Client: The target is the SOSS complex subunit B homolog from Pentapetalae: MEAEATVQPLISIAPAVQNNINAKFIMLDKGRTTVEWNTKTCLSLVADDTAAVHFQLWGDECEAFEPGDILLLSNGIFSSSSGRSNNNHHHVLRAGKRGKAEKVGEFAMVFVETPNLSEILWGSDPKDSRKYVQQAVISPYSTIFRPVI

The starting design is an 86-residue minibinder: MSLEERIEKLRELKLFIRRVFRELGGRDKKSKAGYAKALLEERLFDVNVKLSEDYKAGRISRKEYWERMRKAILKFLEENKEEFLQ

The two are predicted to dock like this:
Amino acid sequence: MEAEATVQPLISIAPAVQNNINAKFIMLDKGRTTVEWNTKTCLSLVADDTAAVHFQLWGDECEAFEPGDILLLSNGIFSSSSGRSNNNHHHVLRAGKRGKAEKVGEFAMVFVETPNLSEILWGSDPKDSRKYVQQAVISPYSTIFRPVI
Amino acid sequence: MSLEERIEKLRELKLFIRRVFRELGGRDKKSKAGYAKALLEERLFDVNVKLSEDYKAGRISRKEYWERMRKAILKFLEENKEEFLQ
């Protein structure tokens, strides 16, 4: 019998040298698929009832999920984007090589669009360099997937 | 219908409205966009209940569900454009 990993709310996510993020969220929006490093990629907006974040899709993930899908992320990573057009301060959630995102439902999930963890400037904790803290809010909402308020 | 079911249907509808407004460029004035969204939520609630039921029963596909909701939203916006353009 395998123990199930405990999911954490999105609001509790912060950058780290090593991540092992288990979370459940609904996809709100999905951008265009592009090619980086000879691999398909697509940025998306995901949320739970505590926060939103940008979720980077790679390879087959780009076609696997669509807005309205509820996803379970296992062993995920929250770190700065390494894309050519993005700077080092844009942090995104992703499955990575070790993790997995899978569809577990659709539509029936409570969500919020603020705060968006990818719209936060993160910096090292002065008391513990292994920890990150929120230094500033760049925007209360996604600047890429803007809501119509 | 229970309160929880009603809230769930409203959340589905909000997702569809969000997608349509992003497709339209997303740059309505904030007050008009908020009013339009609230009116859409009120007027299209029963449309979503019916289409959601059809989808979950297998009578229409996920693609058909989205396209029919999209058309309903766009039709409503066109029919009421004077309320949103003033």

Where does it sit?

Consultant: Across target strands and loops that offer hydrophobic residues, including L28, F107 and V148, and acidic ones, including D29, D69, E106 and E113. Binder helix 1 supplies most contacts, helped by helices 2 and 3. All structures and binding changes here come from a computational assessment of predicted interfaces, not from measurement.

Client: With the start as our reference, what does L15R/G34F do?

Consultant: Binder L15, in helix 1, rests against target L28 and F107; G34, in helix 2, has no steady contact. The modelled interface deteriorates, and no reliable pose emerges. A charge in a hydrophobic patch is a plausible cause, though the two mutations aren't separated.

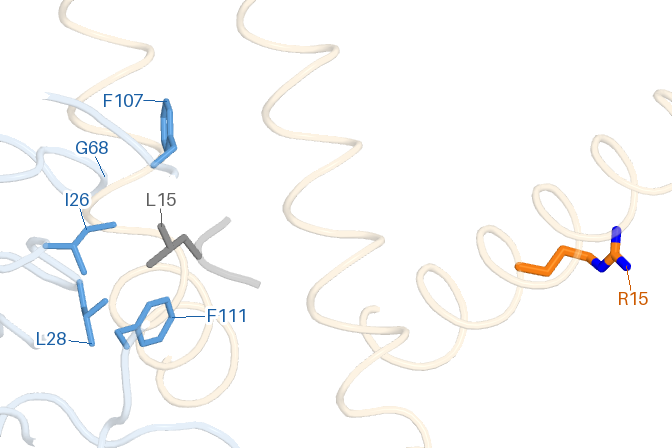
L15R laid onto the reference pose near target L28 and F107, with the old side chain gray, the new one orange and target residues blue. Here and below, any dashes link polar atoms that lie close in one sampled model; only those that persist from model to model count as bonds in the text.

Client: What about Y55F?

Consultant: Y55, in binder helix 2, lies against target E106 and hydrogen-bonds to it. The variant is expected to be a weaker binder. Its placement is uncertain, but phenylalanine lacks only the hydroxyl, which suggests that bond matters.

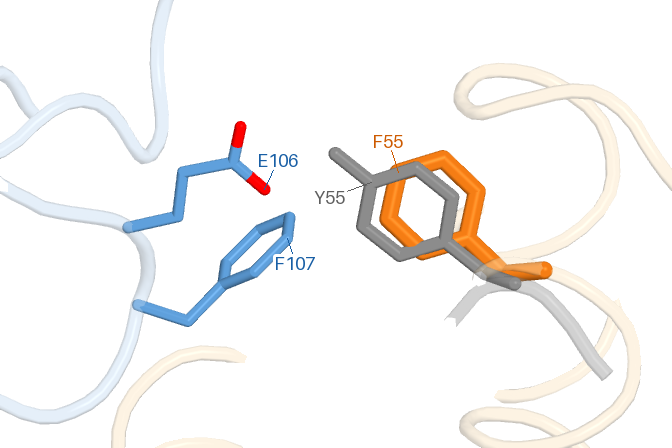
Y55F beside target E106 and F107.

Client: And Y55M?

Consultant: This replaces the same partner of target E106, and the modelled interface deteriorates. There is no dependable pose, but methionine cannot donate that hydrogen bond either.

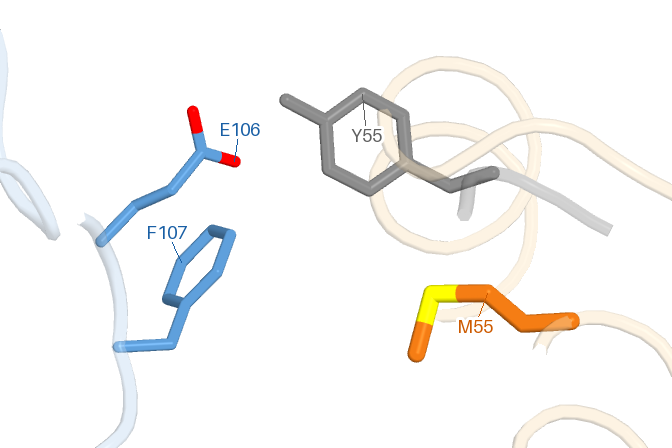
Y55M on the reference pose, near target E106 and F107.

Client: How does R11L/R18S fare?

Consultant: In binder helix 1, R11 touches target V110, while R18 forms salt bridges with target D29 and E113 and bonds to the F145 backbone. A weaker binder is expected, with no clear pose. Serine may be too short for those polar contacts, but either mutation could be responsible.

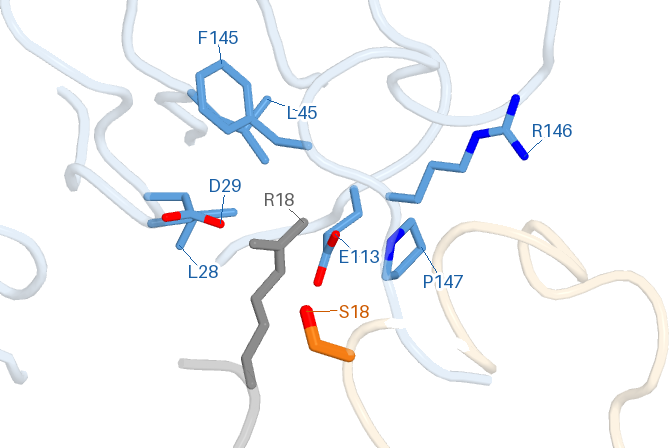
R18S on the reference pose, near target D29, E113 and F145.

Client: What happens with R62N?

Consultant: R62, in binder helix 3, pairs with target D69 and E106, bonds to the P67 backbone and leans on F107, though it also sits near the target's positive K103. The modelled interface deteriorates. The pose is unresolved; asparagine presumably lacks the reach and charge this acidic patch favors.

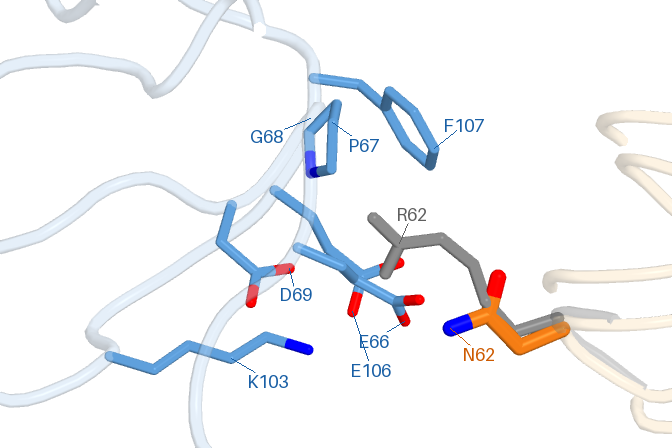
R62N on the reference pose, near target P67, D69 and E106.

Client: And L15M?

Consultant: Replacing the leucine that meets target L28 and F107 gives what is expected to be a weaker binder. Without a trustworthy pose, contacts can't explain it, but hydrophobicity alone seems insufficient. Methionine's flexibility may be a cost.

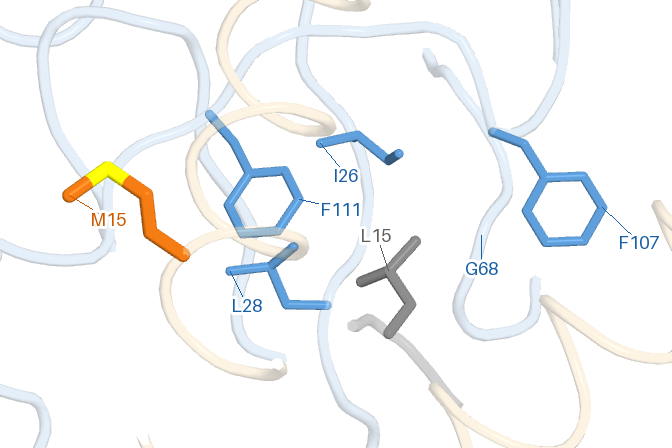
L15M on the reference pose, near target I26, L28 and F107.

Client: What about R18H/R62M?

Consultant: Binder R18 pairs with target D29 and E113, and binder R62 with target D69 and E106. The modelled interface deteriorates, leaving no credible placement. Losing charge at both acidic patches may explain it, though each mutation's share is unknown.

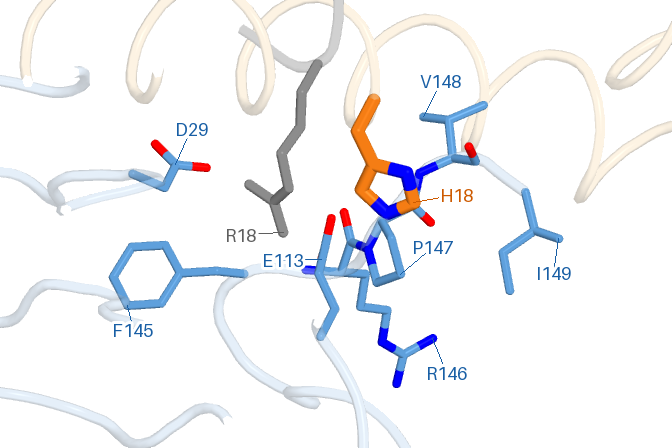
R18H on the reference pose, near target D29, E113 and F145.

Client: And Y55K/R62L?

Consultant: Both original residues engage target E106. This variant is expected to bind more weakly, and its pose is uncertain. Lysine could in principle pair with that glutamate, but apparently doesn't make up for what is removed.

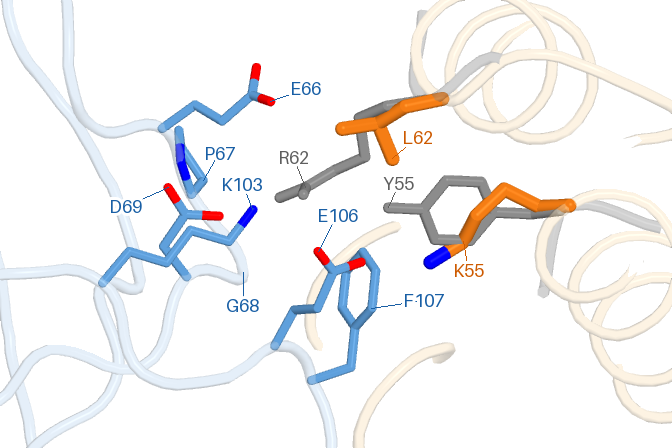
Y55K/R62L on the reference pose, near target D69, E106 and F107.

Client: What does Y65D do?

Consultant: Y65, in binder helix 3, sits against target F107. With aspartate, the modelled interface deteriorates. No firm pose results, but a short, charged side chain is probably a poor neighbor for that ring.

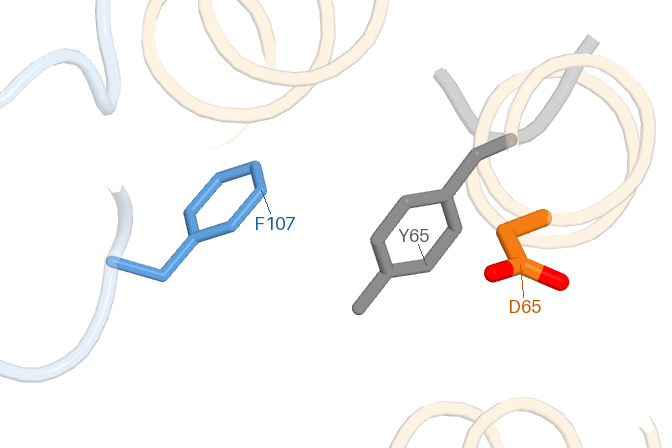
Y65D on the reference pose, beside target F107.

Client: How about R19Q?

Consultant: The reference is still the start, where R19 in helix 1 touches target P67. The modelled interface improves greatly. Q19 hydrogen-bonds to the backbone of target L28. Binder R11 gains contact with target A108 and M109, and binder E12 with A108, while binder L15 loses target L28. The shorter, neutral amide may let the helix settle differently along the strand. This becomes the reference.

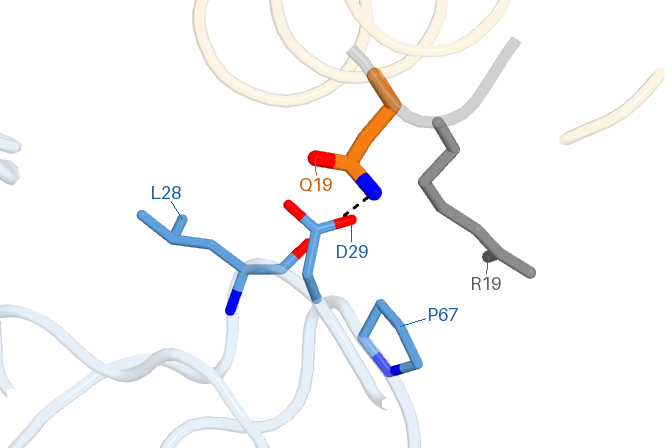
R19Q near target L28, D29 and P67.

Client: What comes of E8W/F16M?

Consultant: In binder helix 1, E8 contacts target A108 and F16 contacts target F107. A much weaker binder is expected. W8 still meets A108, but M16 only grazes F107, and binder E12 loses A108. Poorer covering of F107 is a likely contributor, though the bulky tryptophan could also matter.

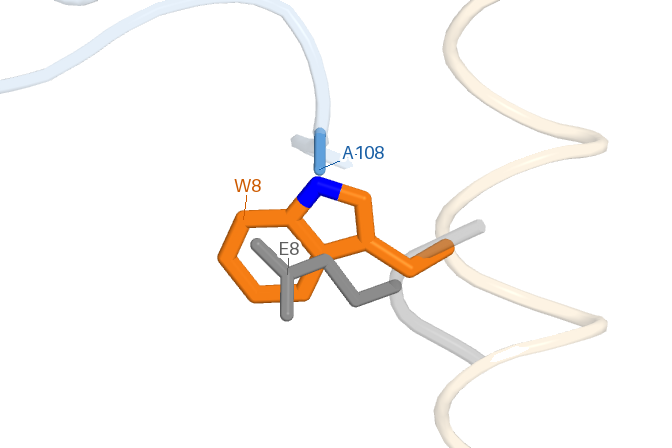
E8W beside target A108.

Client: And K14F/Y65F?

Consultant: Binder K14, in helix 1, just brushes target F111, and binder Y65 rests on target F107. The modelled interface deteriorates sharply. With no reliable pose, contacts can't tell us whether the added ring or the missing hydroxyl is responsible.

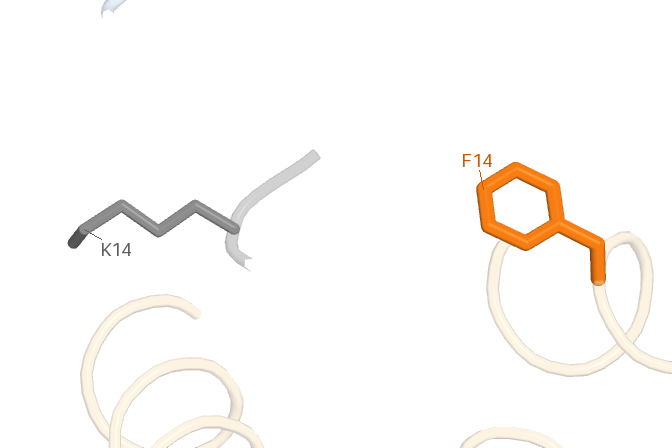
K14F on the reference pose, with no target residue close enough to draw.

Client: What about R11F/F16V/F21L/R62N?

Consultant: Binder R11 lies along target A108 to V110, F16 meets target F107, and F21, also in helix 1, meets target V148. Binder R62 now pairs with target E66 as well as D69 and E106. The modelled interface deteriorates. F11 finds target V110 and F111, and L21 keeps V148, but V16 loses steady contact and N62 makes no salt bridges. Those losses probably outweigh the packing gained elsewhere, consistent with R62N alone.

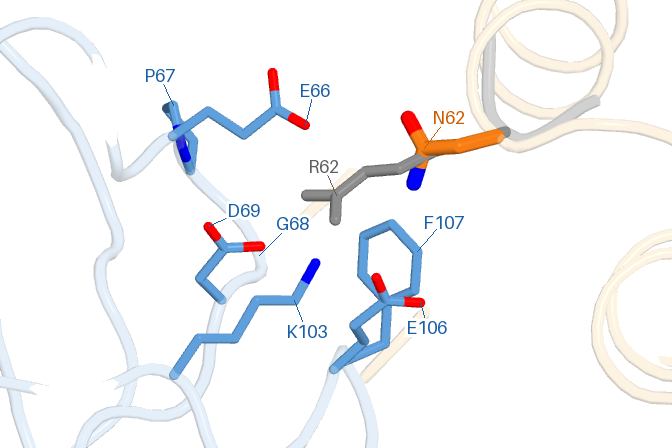
R62N near target E66, D69, E106 and F107.

Client: How does L15F/Y35E fare?

Consultant: In this reference, L15 touches target I26, F107 and F111; Y35, in helix 2, has no steady contact. The variant is expected to be a stronger binder. F15 spans target I26, L28, P67, G68 and F107, although binder W66 loses F107. E35 makes no lasting contact, so a rigid ring filling the hydrophobic patch is the likelier explanation, but it isn't isolated. Both mutations enter the reference.

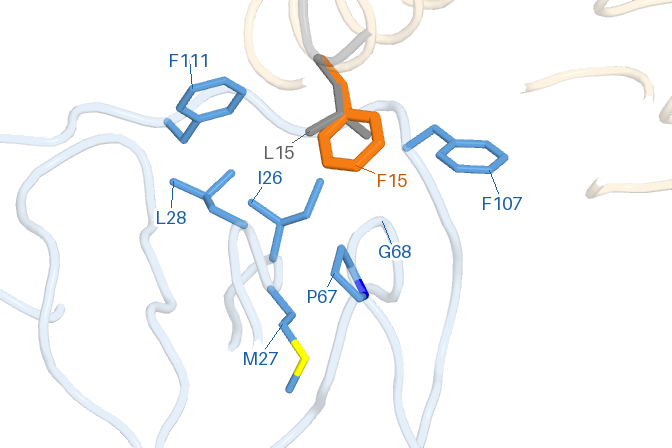
L15F among target I26, L28, P67, G68 and F107.

Client: And R11A/R18N?

Consultant: Binder R11 covers target A108 to V110, while R18 pairs with target D29 and E113 and touches F111. The modelled interface is essentially unchanged, so the reference stays. A11 keeps target M109 and V110; N18 keeps F111 and hydrogen-bonds to E113. Binder R22 gains a salt bridge to target E113 and a bond to the F145 backbone, which may compensate. In this setting, neither replaced arginine seems indispensable.

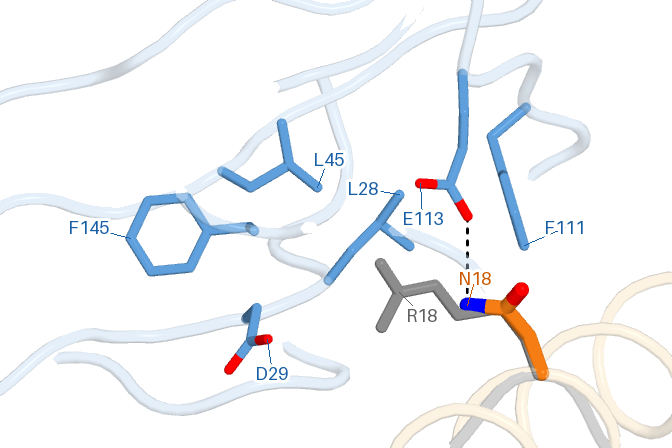
R18N near target D29, F111 and E113.

Client: What does G25M do?

Consultant: G25, in a binder loop, scarcely reaches target V148. The variant is expected to be a far weaker binder. M25 does settle against V148, so contacts don't explain the result. Perhaps the loop needs glycine's backbone freedom.

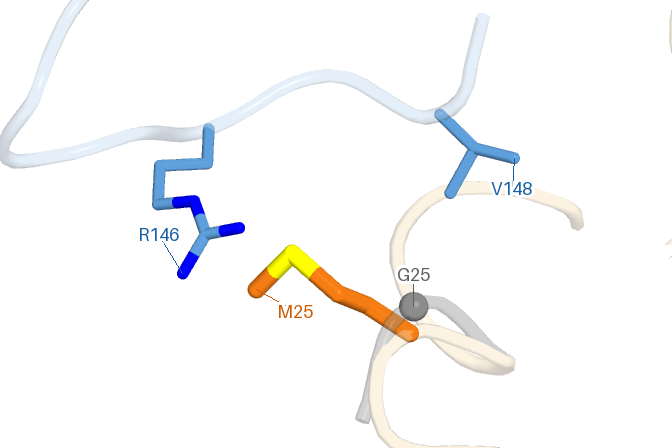
G25M near target R146 and V148.

Client: And F15R?

Consultant: Binder F15 occupies the patch around target I26, L28 and F107. The modelled interface deteriorates severely, with no convincing pose. As in the round containing L15R, burying a charge here is the likely problem.

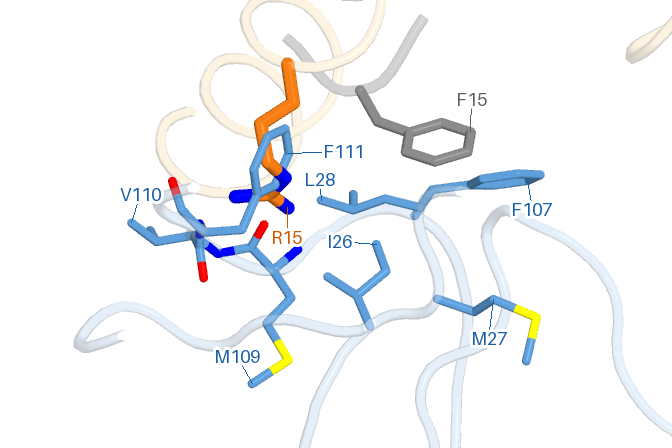
F15R on the reference pose, near target I26, L28 and F107.

Client: What about F21R?

Consultant: Binder F21 lies against target V148. Much weaker binding is expected. R21 still touches V148, but binder K37, in helix 2, loses its hydrogen bond to that residue's backbone. The new positive charge may displace the lysine, and probably suits valine less than a ring does.

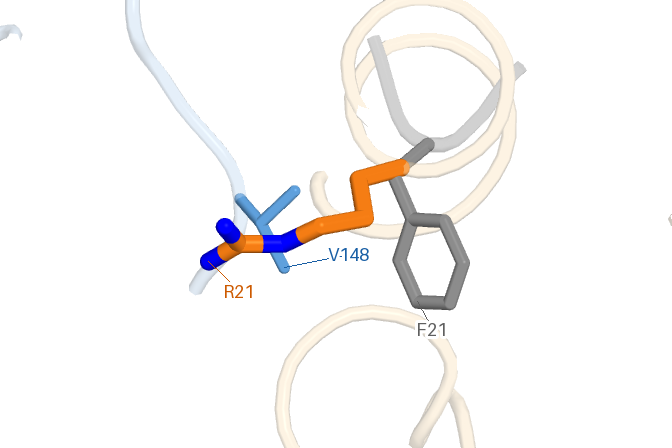
F21R beside target V148.

Client: How does L3K/D28I/R43K/K75E fare?

Consultant: Binder D28 is in a loop, and L3, R43 and K75 are in helices 1, 2 and 3 respectively. None has a steady target contact. The modelled interface improves, and this becomes the reference. Of the new residues only I28 engages the target, against V148. That hydrophobic contact is a plausible reason, although the other mutations could contribute indirectly.

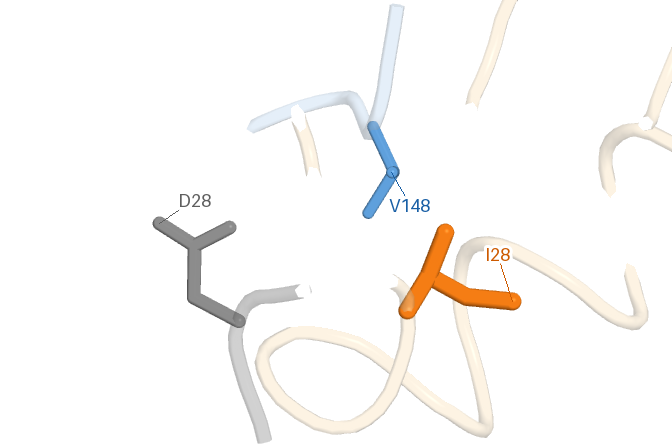
D28I beside target V148, with the old binder laid onto the new pose.

Client: Which design ranks highest overall?

Consultant: That one, expected to be a much stronger binder than the start. It carries L3K/L15F/R19Q/D28I/Y35E/R43K/K75E: MSKEERIEKLRELKFFIRQVFRELGGRIKKSKAGEAKALLEEKLFDVNVKLSEDYKAGRISRKEYWERMRKAILEFLEENKEEFLQ

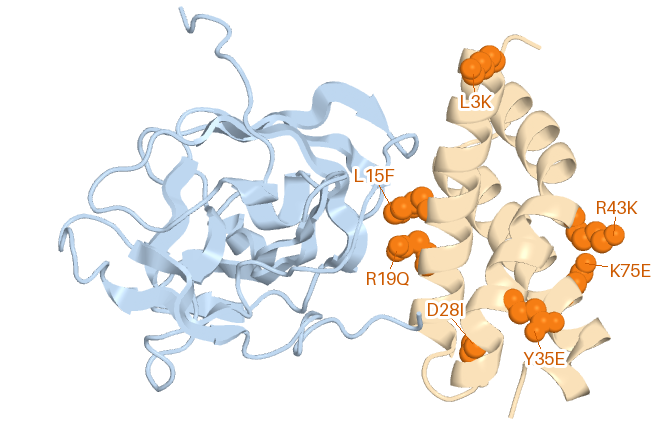
The final complex, with the target pale blue, the binder pale orange and side chains that differ from the start as orange spheres.

Client: So what does this target want from a binder?

Consultant: The predictions favor aromatic rings around target F107, supplied by binder F15, F16 and Y65, and hydrophobic side chains beside target V148, supplied by binder F21 and probably I28. Target E106 and its acidic neighbors favor the hydroxyl of binder Y55 and the long, positive R62. Binder Q19 and K37 provide hydrogen bonds to the target backbone. Near target D29 and E113, binder positions 18 and 22 suit positive or hydrogen-bonding side chains, with some room to trade roles.

In the binder, the predictions argue against arginine at 15 or 21, methionine at 15, aspartate at 65, shortening R62, dropping the Y55 hydroxyl, and putting a bulky residue such as methionine in place of G25.